The starting design is a 63-residue minibinder, a small β-sheet with one helix, modelled against an SRPBCC family protein from Ferrovibrio sp. All structures and binding outcomes here are computed, and none has been checked by experiment.

Target sequence: MKSTDAGGDESAFVITRVVDAPRELVWRMYTQADHLKNWFGPKGFPMTHCSMDLRVGGMFHYCLQMPGGGSEMWGRWIFRAIEPPRRLVTVTSFSDAEGGVTRHPLAPGWPLHMLGETLFDDEADGKTRITVTTTALDASEAEIATFKGGFASMTQGWSGTFQQFSDYLATLK

Starting design: MEIKIYIENYIKYKKYLIILYKVDDGDKVEYISKVYDLETKEIESDEKLEYYRKLFLDFLSFQ

Folding the sequences together gives this model.
């Protein structure tokens, strides 16, 4: 069964990928800092901070550094639901180094918070189907429009991140 | 009426600075982005600005 849209409309970003690993490994790759630091983020943006407090109300806090000694880009997830090995719900935002919420550094109209849902479903041949659904949370009409305008870019970003996921998975064999 | 311009934020990427300006003209606040090339010391085209705007959306929106 395909996962349902969060929010149930065209305002939800949805991307699905099948990866060559059982759900239990995929769950660990998403929830353990030692794994996340090897795949989470765009290619060429090393993770320079990674801390994980995996509980409802806990925080995943990370820093990605721009290539060539560039700026640091901080983000955070606050967990709303943790249902191993099948479902994560997070409130996500940009962040400062102390774990506080900040806005998108270059796009003032970007929503302050997003609601993410990640589903991990068993697929044939011991594989896992990952479905990521993201909506703007408590956002103005202008912020929702900005978010929807970013869907193509989000597809590209997630596609690159899933490639790194697959590359890292190959090293675990 | 006085127009006030602030550097709200900047991002360094290789030889480029992507600068977000806040422009306050007393009636409204607007935001303007520019890309500055540290080697040539020139402001880059709107195409370069759009490229970096997408880059940040692509890479920071996967969360």
């Amino acid at each position: 069964m395909k996962s349902t849209d969060a929010g149930g409309d065209e305002s939800a970003f949805v991307i699905t990928r099948v990866v060559d690993a059982p759900r239990e490994l995929v769950w660990r790759m998403y929830t353990q800092a030692d794994h996340l630091k090897n795949w989470f983020g765009p290619k060429g943006f090393p993770m320079t901070h990674c801390s994980m407090d995996l509980r409802v109300g806990g925080m995943f806090h990370y820093c990605l550094q721009m290539p060539g000694g560039g700026s640091e880009m901080w983000g955070r997830w606050i967990f709303r639901a943790i249902e191993p090995p099948r479902r994560l719900v997070t409130v996500t935002s940009f962040s400062d180094a102390e774990g506080g919420v900040t806005r998108h550094p270059l796009a003032p109209g970007w929503p302050l918070h997003m609601l993410g849902e990640t589903l991990f479903d068993d697929e044939a041949d011991g594989k896992t189907r990952i479905t990521v659904t993201t909506t703007a949370l408590d956002a103005s009409e202008a912020e929702i429009a900005t978010f929807k305008g970013g869907f193509a870019s989000m597809t590209q970003g997630w596609s690159g991140t899933f490639q790194q996921f697959s590359d890292y998975l190959a090293t675990l064999k | 009426m006085e127009i006030k311009i602030y550097i709200e934020n900047y991002i360094k990427y290789k030889k480029y600075l992507i600068i977000l300006y806040k422009v306050d003209d007393g009636d409204k606040v607007e935001y303007i982005s520019k890309v500055y090339d540290l080697e040539t010391k020139e402001i880059e085209s709107d195409e370069k600005l759009e490229y970096y705007r997408k880059l940040f959306l692509d890479f920071l929106s996967f969360q």

The binder's first strand pairs with the target's backbone at S71, and its sheet lies against the target's P105–P108 loop. Its helix presents F56, F59, L60 and F62 to a largely nonpolar target surface that includes F40, P42, F45, M73, F94 and W158. Each mutant is compared with the parent, the best design up to that point, and edits always refer to the binder.

## Mutant 1: I11Y

With I11Y, predicted binding is weaker. In the first strand, I11 nestles among the target's M66, S71, M73, P105 and L106. The mutant cannot be placed reliably, so what the larger, more polar tyrosine does there is unclear.

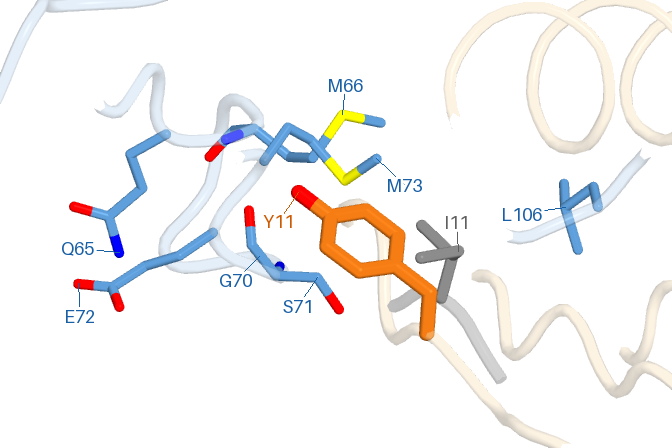
I11Y laid onto the parent's pose, with the old side chain gray, the new one orange and target residues, including M66, M73 and L106, blue. Dashes in these pictures mark polar contacts in a single prediction; the discussion ignores those that don't recur across predictions.

## Mutant 2: I11Y/I43E/D58E

I11Y/I43E/D58E is expected to be a stronger binder and becomes the parent. Y11 keeps the isoleucine's partners and adds the target's H104. On the helix, the longer E58 trades a hydrogen bond with target S153 for one with Q156, while loop position 43 stays out of contact. Binder N9 switches its hydrogen bond from the target's P105 backbone to that of R103, and the strand pairing at S71 is lost. Since tyrosine alone fared worse, one or both glutamates presumably make the difference.

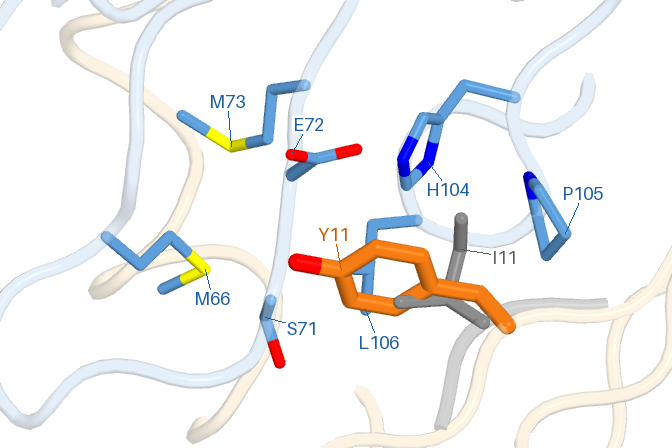
I11Y near target M73, H104 and L106, with the old binder laid onto the new pose.

## Mutant 3: F62H

F62H leaves predicted binding about the same, and the parent stays. Near the helix end, histidine meets the same target residues as phenylalanine (F40, G41, P42, W158 and T161) and adds a hydrogen bond to T161. That bond may offset the loss of nonpolar surface.

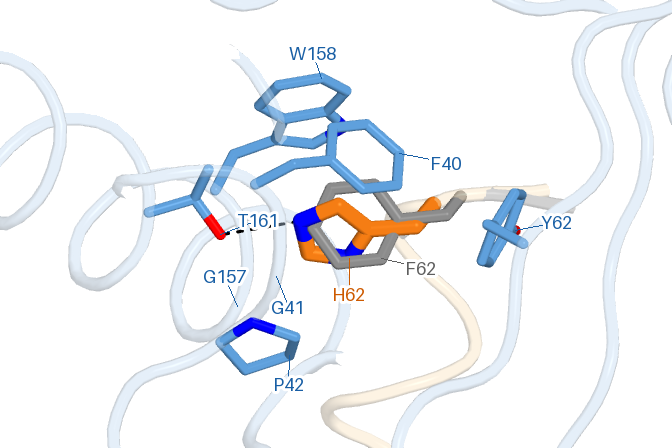
F62H beside target F40, W158 and T161.

## Mutant 4: M1G/F59M/F62H

M1G/F59M/F62H makes little difference to predicted binding and is not kept. Position 1 has no lasting target contact, and H62 again bonds to target T161. M59 retains the target's L64 and M73 but exchanges Y62 and F94 for P42 and F45, suggesting that a flexible nonpolar chain can replace the ring.

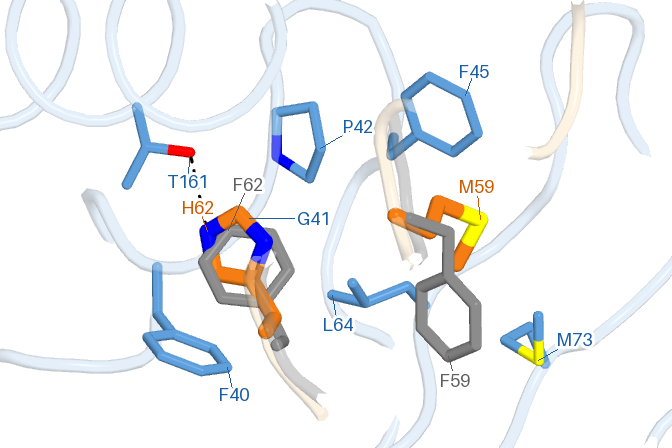
F62H and F59M among target F40, P42, F45 and L64.

## Mutant 5: F56W/E58H/S61N

F56W/E58H/S61N is predicted to destabilize the complex severely, and no dependable pose emerges. In the parent's helix, F56 sits among target M73, F94, H104 and L106, E58 bonds to Q156, and S61 bonds to the M154 backbone. Crowding at 56 or 61 is plausible, but the edits cannot be separated.

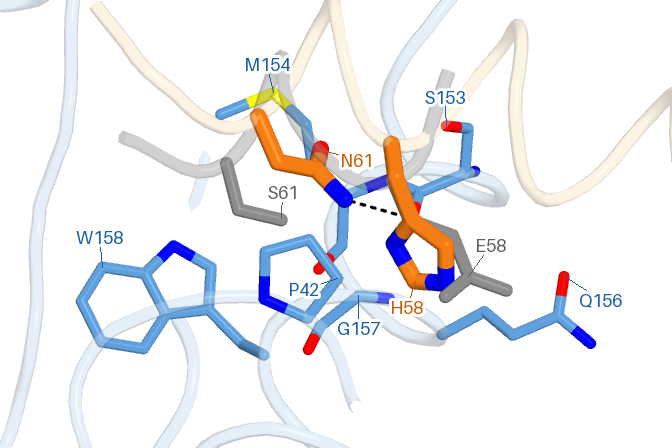
S61N and E58H near target M154, Q156 and W158.

## Mutant 6: E8W/I18K/F56Y

Predicted binding is far weaker for E8W/I18K/F56Y, whose placement is uncertain. E8 only grazes target R103, whereas I18, in the second strand, rests against P105 and L106. A charge there, or a hydroxyl in the mostly nonpolar surroundings of position 56, could be costly to bury.

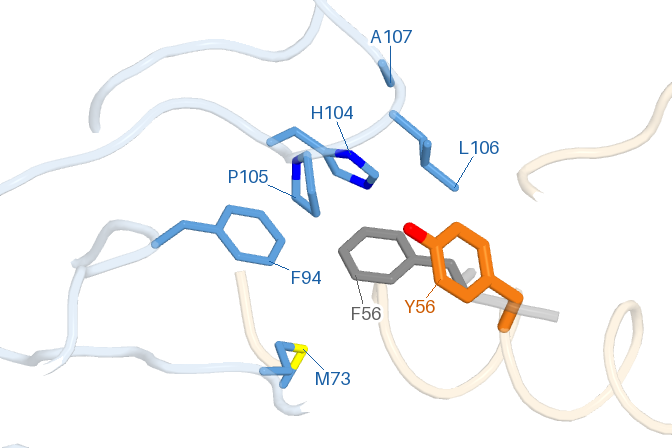
F56Y among target M73, F94 and L106.

## Mutant 7: F62E

F62E is expected to be a much weaker binder, with no well-defined pose. The site lined by target F40, P42 and W158 accepts either phenylalanine or histidine, so it probably prefers an uncharged ring to a carboxylate that must shed its water.

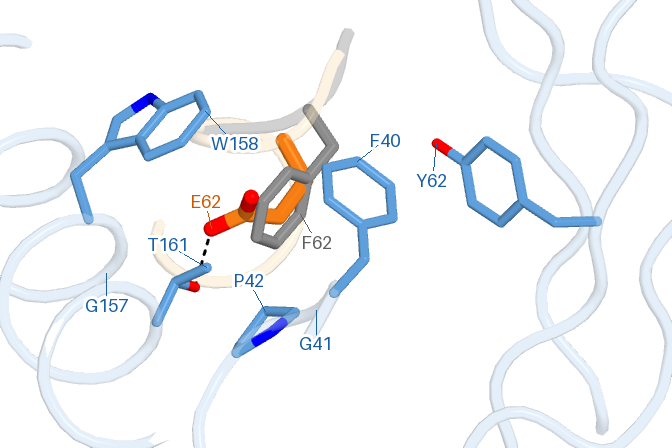
F62E with target F40, P42 and W158.

## Mutant 8: L20R/L57E/S61Y

For L20R/L57E/S61Y, predicted binding is much weaker and the docking is unresolved. The parent's L20, in the second strand, touches target R103, P105 and P108, and L57 touches S153. Both leucines become charged while the small S61 becomes bulky, and any of these could be responsible.

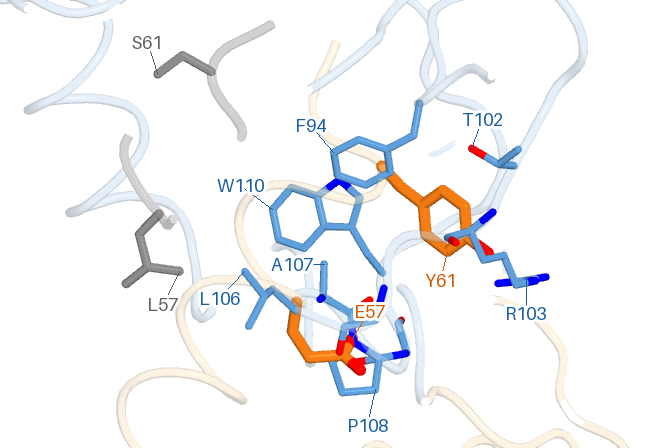
S61Y and L57E laid onto the parent's pose, near target F94, P108 and W110.

## Mutant 9: N9Q/L55K

N9Q/L55K is predicted to destabilize the complex greatly, leaving no trustworthy pose. N9 bonds to the target's R103 backbone, a geometry that the longer glutamine may miss. Lysine also puts a charge where the helix's L55 meets the nonpolar target M66.

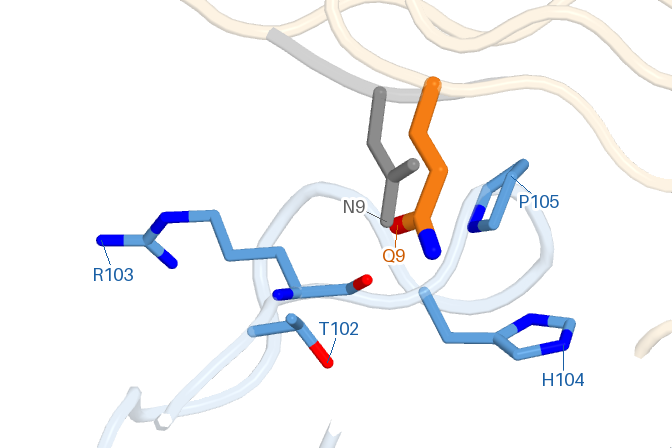
N9Q beside target R103 and P105.

## Mutant 10: S61F

S61F makes predicted binding far weaker, and the binder finds no convincing position. Serine lies against target W158 and bonds to the M154 backbone, which phenylalanine's side chain cannot do. Along with the asparagine and tyrosine mutants, this suggests room for only a small residue.

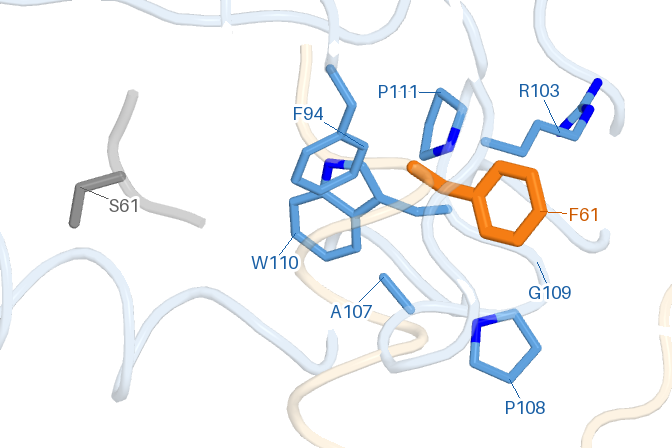
S61F laid onto the parent's pose, near target F94, P108 and W110.

## Mutant 11: K14G/K48L

K14G/K48L is predicted to stabilize the complex and is carried forward. In the loop after the first strand, K14 has no persistent contact, but G14 forms a backbone hydrogen bond with target G69. Binder K12 regains its pairing with target S71, and Y11 bonds to that residue's backbone too, while losing M66. Glycine's flexibility may allow this closer pairing, though L48, on the helix and out of contact like the lysine before it, could also contribute.

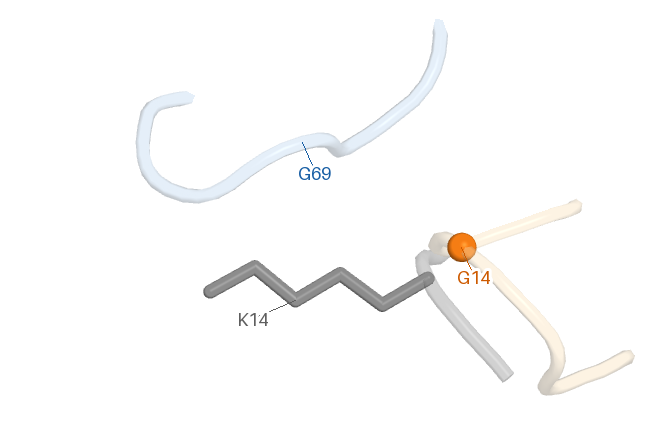
K14G next to target G69.

## Mutant 12: N9Y/Y11K/L20I

N9Y/Y11K/L20I is expected to be a far weaker binder and cannot be positioned with confidence. All three sheet residues normally touch target P105. The likely costs include losing N9's hydrogen bond and replacing the Y11 ring, which also lies against target H104 and L106, with a charged chain.

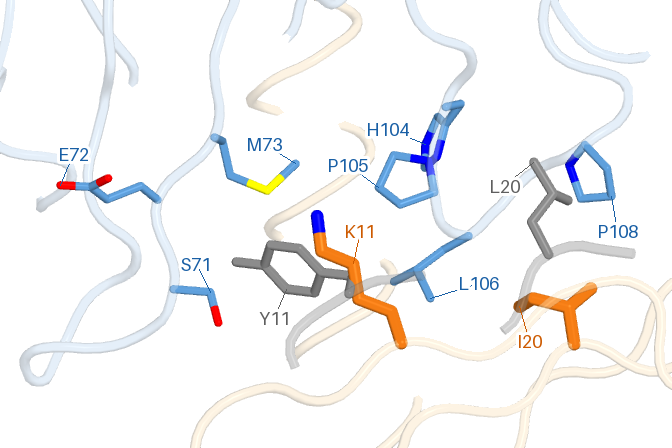
Y11K and L20I near target H104, P105 and P108.

## Mutant 13: V35I

With V35I, predicted binding is stronger, and this mutant becomes the parent. Neither residue at this third-strand position maintains contact with the target, so the interface does not explain the gain. Better packing within the binder is one possibility.

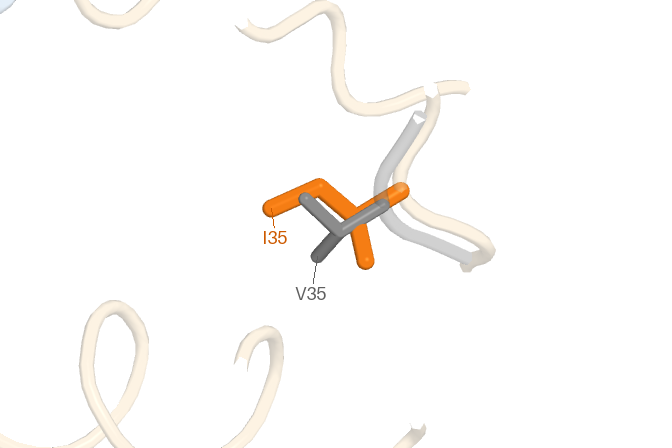
V35I, with no target residue close enough to be drawn.

## Mutant 14: Y52V/R53T/F56V

Y52V/R53T/F56V sharply weakens predicted binding and yields no reliable pose. On the parent's helix, Y52 brushes target L106, R53 reaches L106 and P108, and F56 spans M66, M73, F94 and H104 through A107. The shorter, β-branched replacements may leave gaps, and they also tend to suit helices poorly.

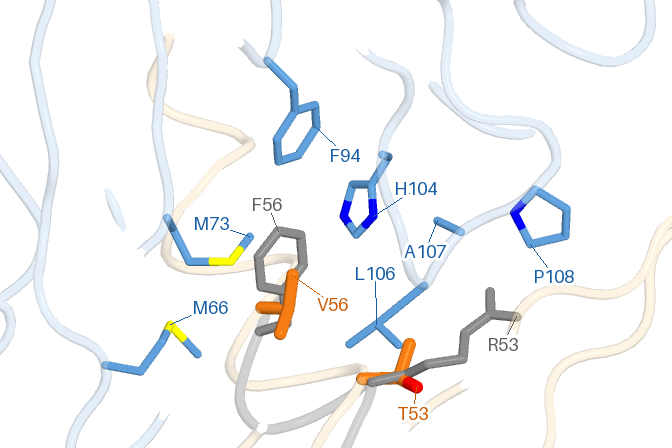
F56V and R53T near target M73, F94, L106 and P108.

## Mutant 15: F59M

Predicted binding is essentially unchanged by F59M, which is not retained. Methionine preserves the contacts with target P42, F45, L64 and M73 and adds M66. This patch apparently needs nonpolar bulk, aromatic or otherwise.

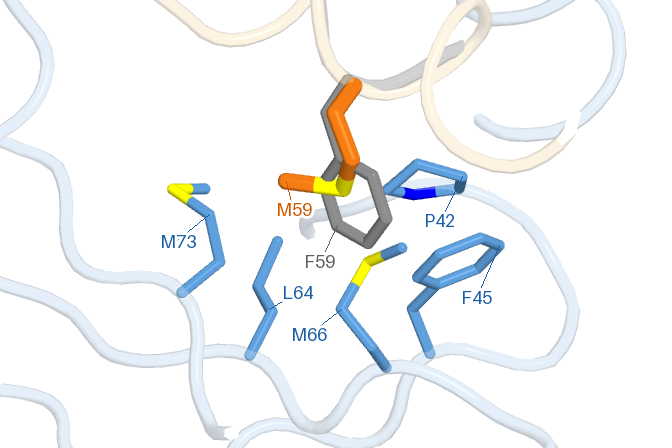
F59M among target F45, L64, M66 and M73.

## Mutant 16: S33A/F62L

S33A/F62L is expected to be a weaker binder. In the third strand, alanine still touches target P108 but loses serine's hydrogen bond to the P105 backbone. Leucine keeps target F40 and T161 but no longer reaches G41 and P42. Either loss could account for the decline.

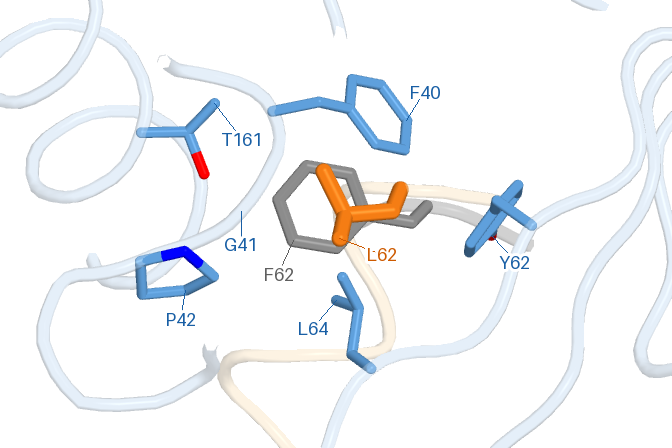
F62L near target F40, P42 and T161.

## Mutant 17: L20F

L20F is predicted to destabilize the complex heavily, and its pose is in doubt. Leucine fits against target R103, P105 and P108. Arginine and isoleucine also appear in much weaker mutants, albeit with other edits, so shape may matter here as well as hydrophobicity.

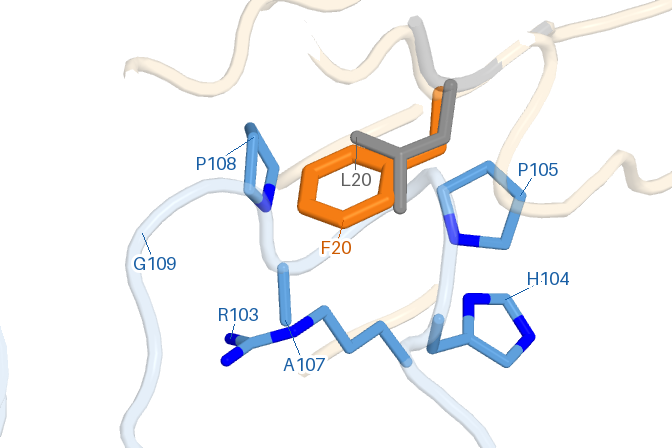
L20F laid onto the parent's pose, beside target R103, P105 and P108.

## Mutant 18: Y10E/Y11F/Y13H

Predicted binding is much weaker with Y10E/Y11F/Y13H. Position 10 loses its faint contact with target P105. F11 gains target M66 but gives up H104, P105, L106 and the hydrogen bond to S71, while H13 adds a bond to the G69 backbone but loses L106. The backbone pairing of binder K12 and G14 also disappears, suggesting that the whole strand edge loosens.

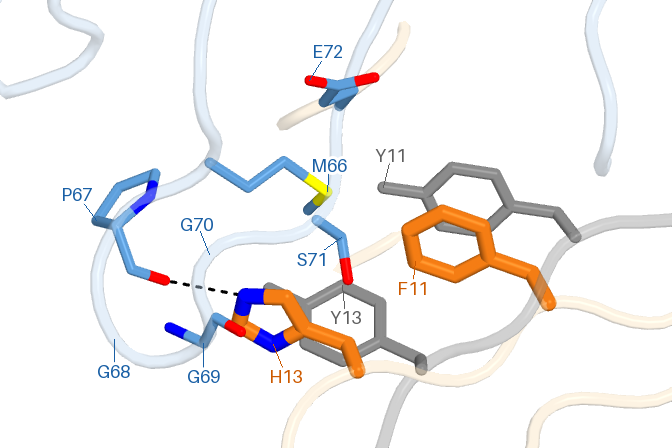
Y13H and Y11F along target M66, G69 and S71.

## Mutant 19: F59M/F62H

F59M/F62H is expected to bind about as well as the parent, which stays. M59 adds target M66, and H62 adds W158 and a hydrogen bond to T161. As with each edit alone, extra contacts bring no clear predicted gain.

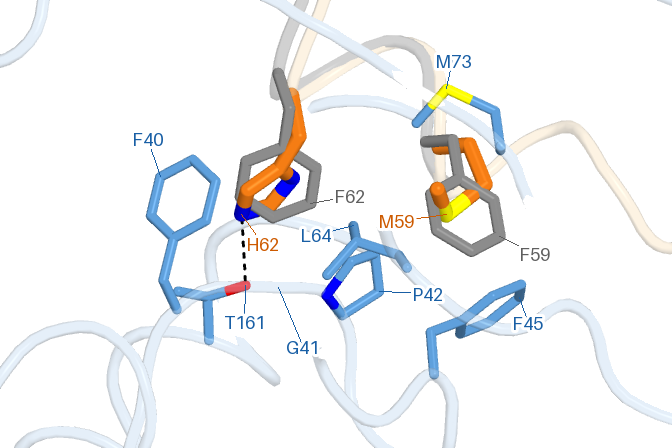
F62H and F59M among target F40, F45, M73 and T161.

## The final design and the target's preferences

The best design is mutant 13, which carries I11Y/K14G/V35I/I43E/K48L/D58E. Its interface is modelled with confidence, and its predicted binding is far stronger than that of the starting design.

Final design: MEIKIYIENYYKYGKYLIILYKVDDGDKVEYISKIYDLETKEEESDELLEYYRKLFLEFLSFQ

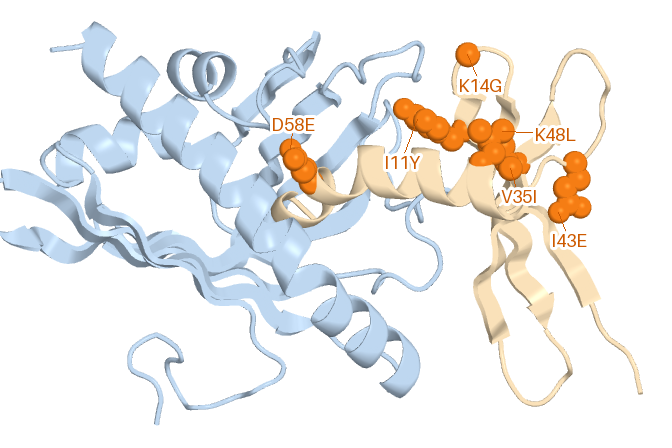
The final complex, with the target pale blue, the binder pale orange and side chains that differ from the start as orange spheres.

The predictions favor a binder whose first strand pairs with the target's G69–S71 loop, with tyrosines at 11 and 13 and glycine at 14. Against the target's R103–P108 loop, they favor leucine at 20, a nonpolar residue at 18 and short hydrogen-bonding side chains at 9 and 33. On the helix, they favor phenylalanine at 56, glutamate at 58, phenylalanine or methionine at 59, serine at 61, and phenylalanine or histidine at 62.

The clearest things to avoid, each tested alone, are phenylalanine at 20 or 61 and glutamate at 62. Charges at other nonpolar contacts also look unfavorable, although that evidence, like most of the preferences above, comes from combined edits. Positions outside the interface deserve attention too, since isoleucine at 35 strengthens predicted binding without any lasting contact with the target.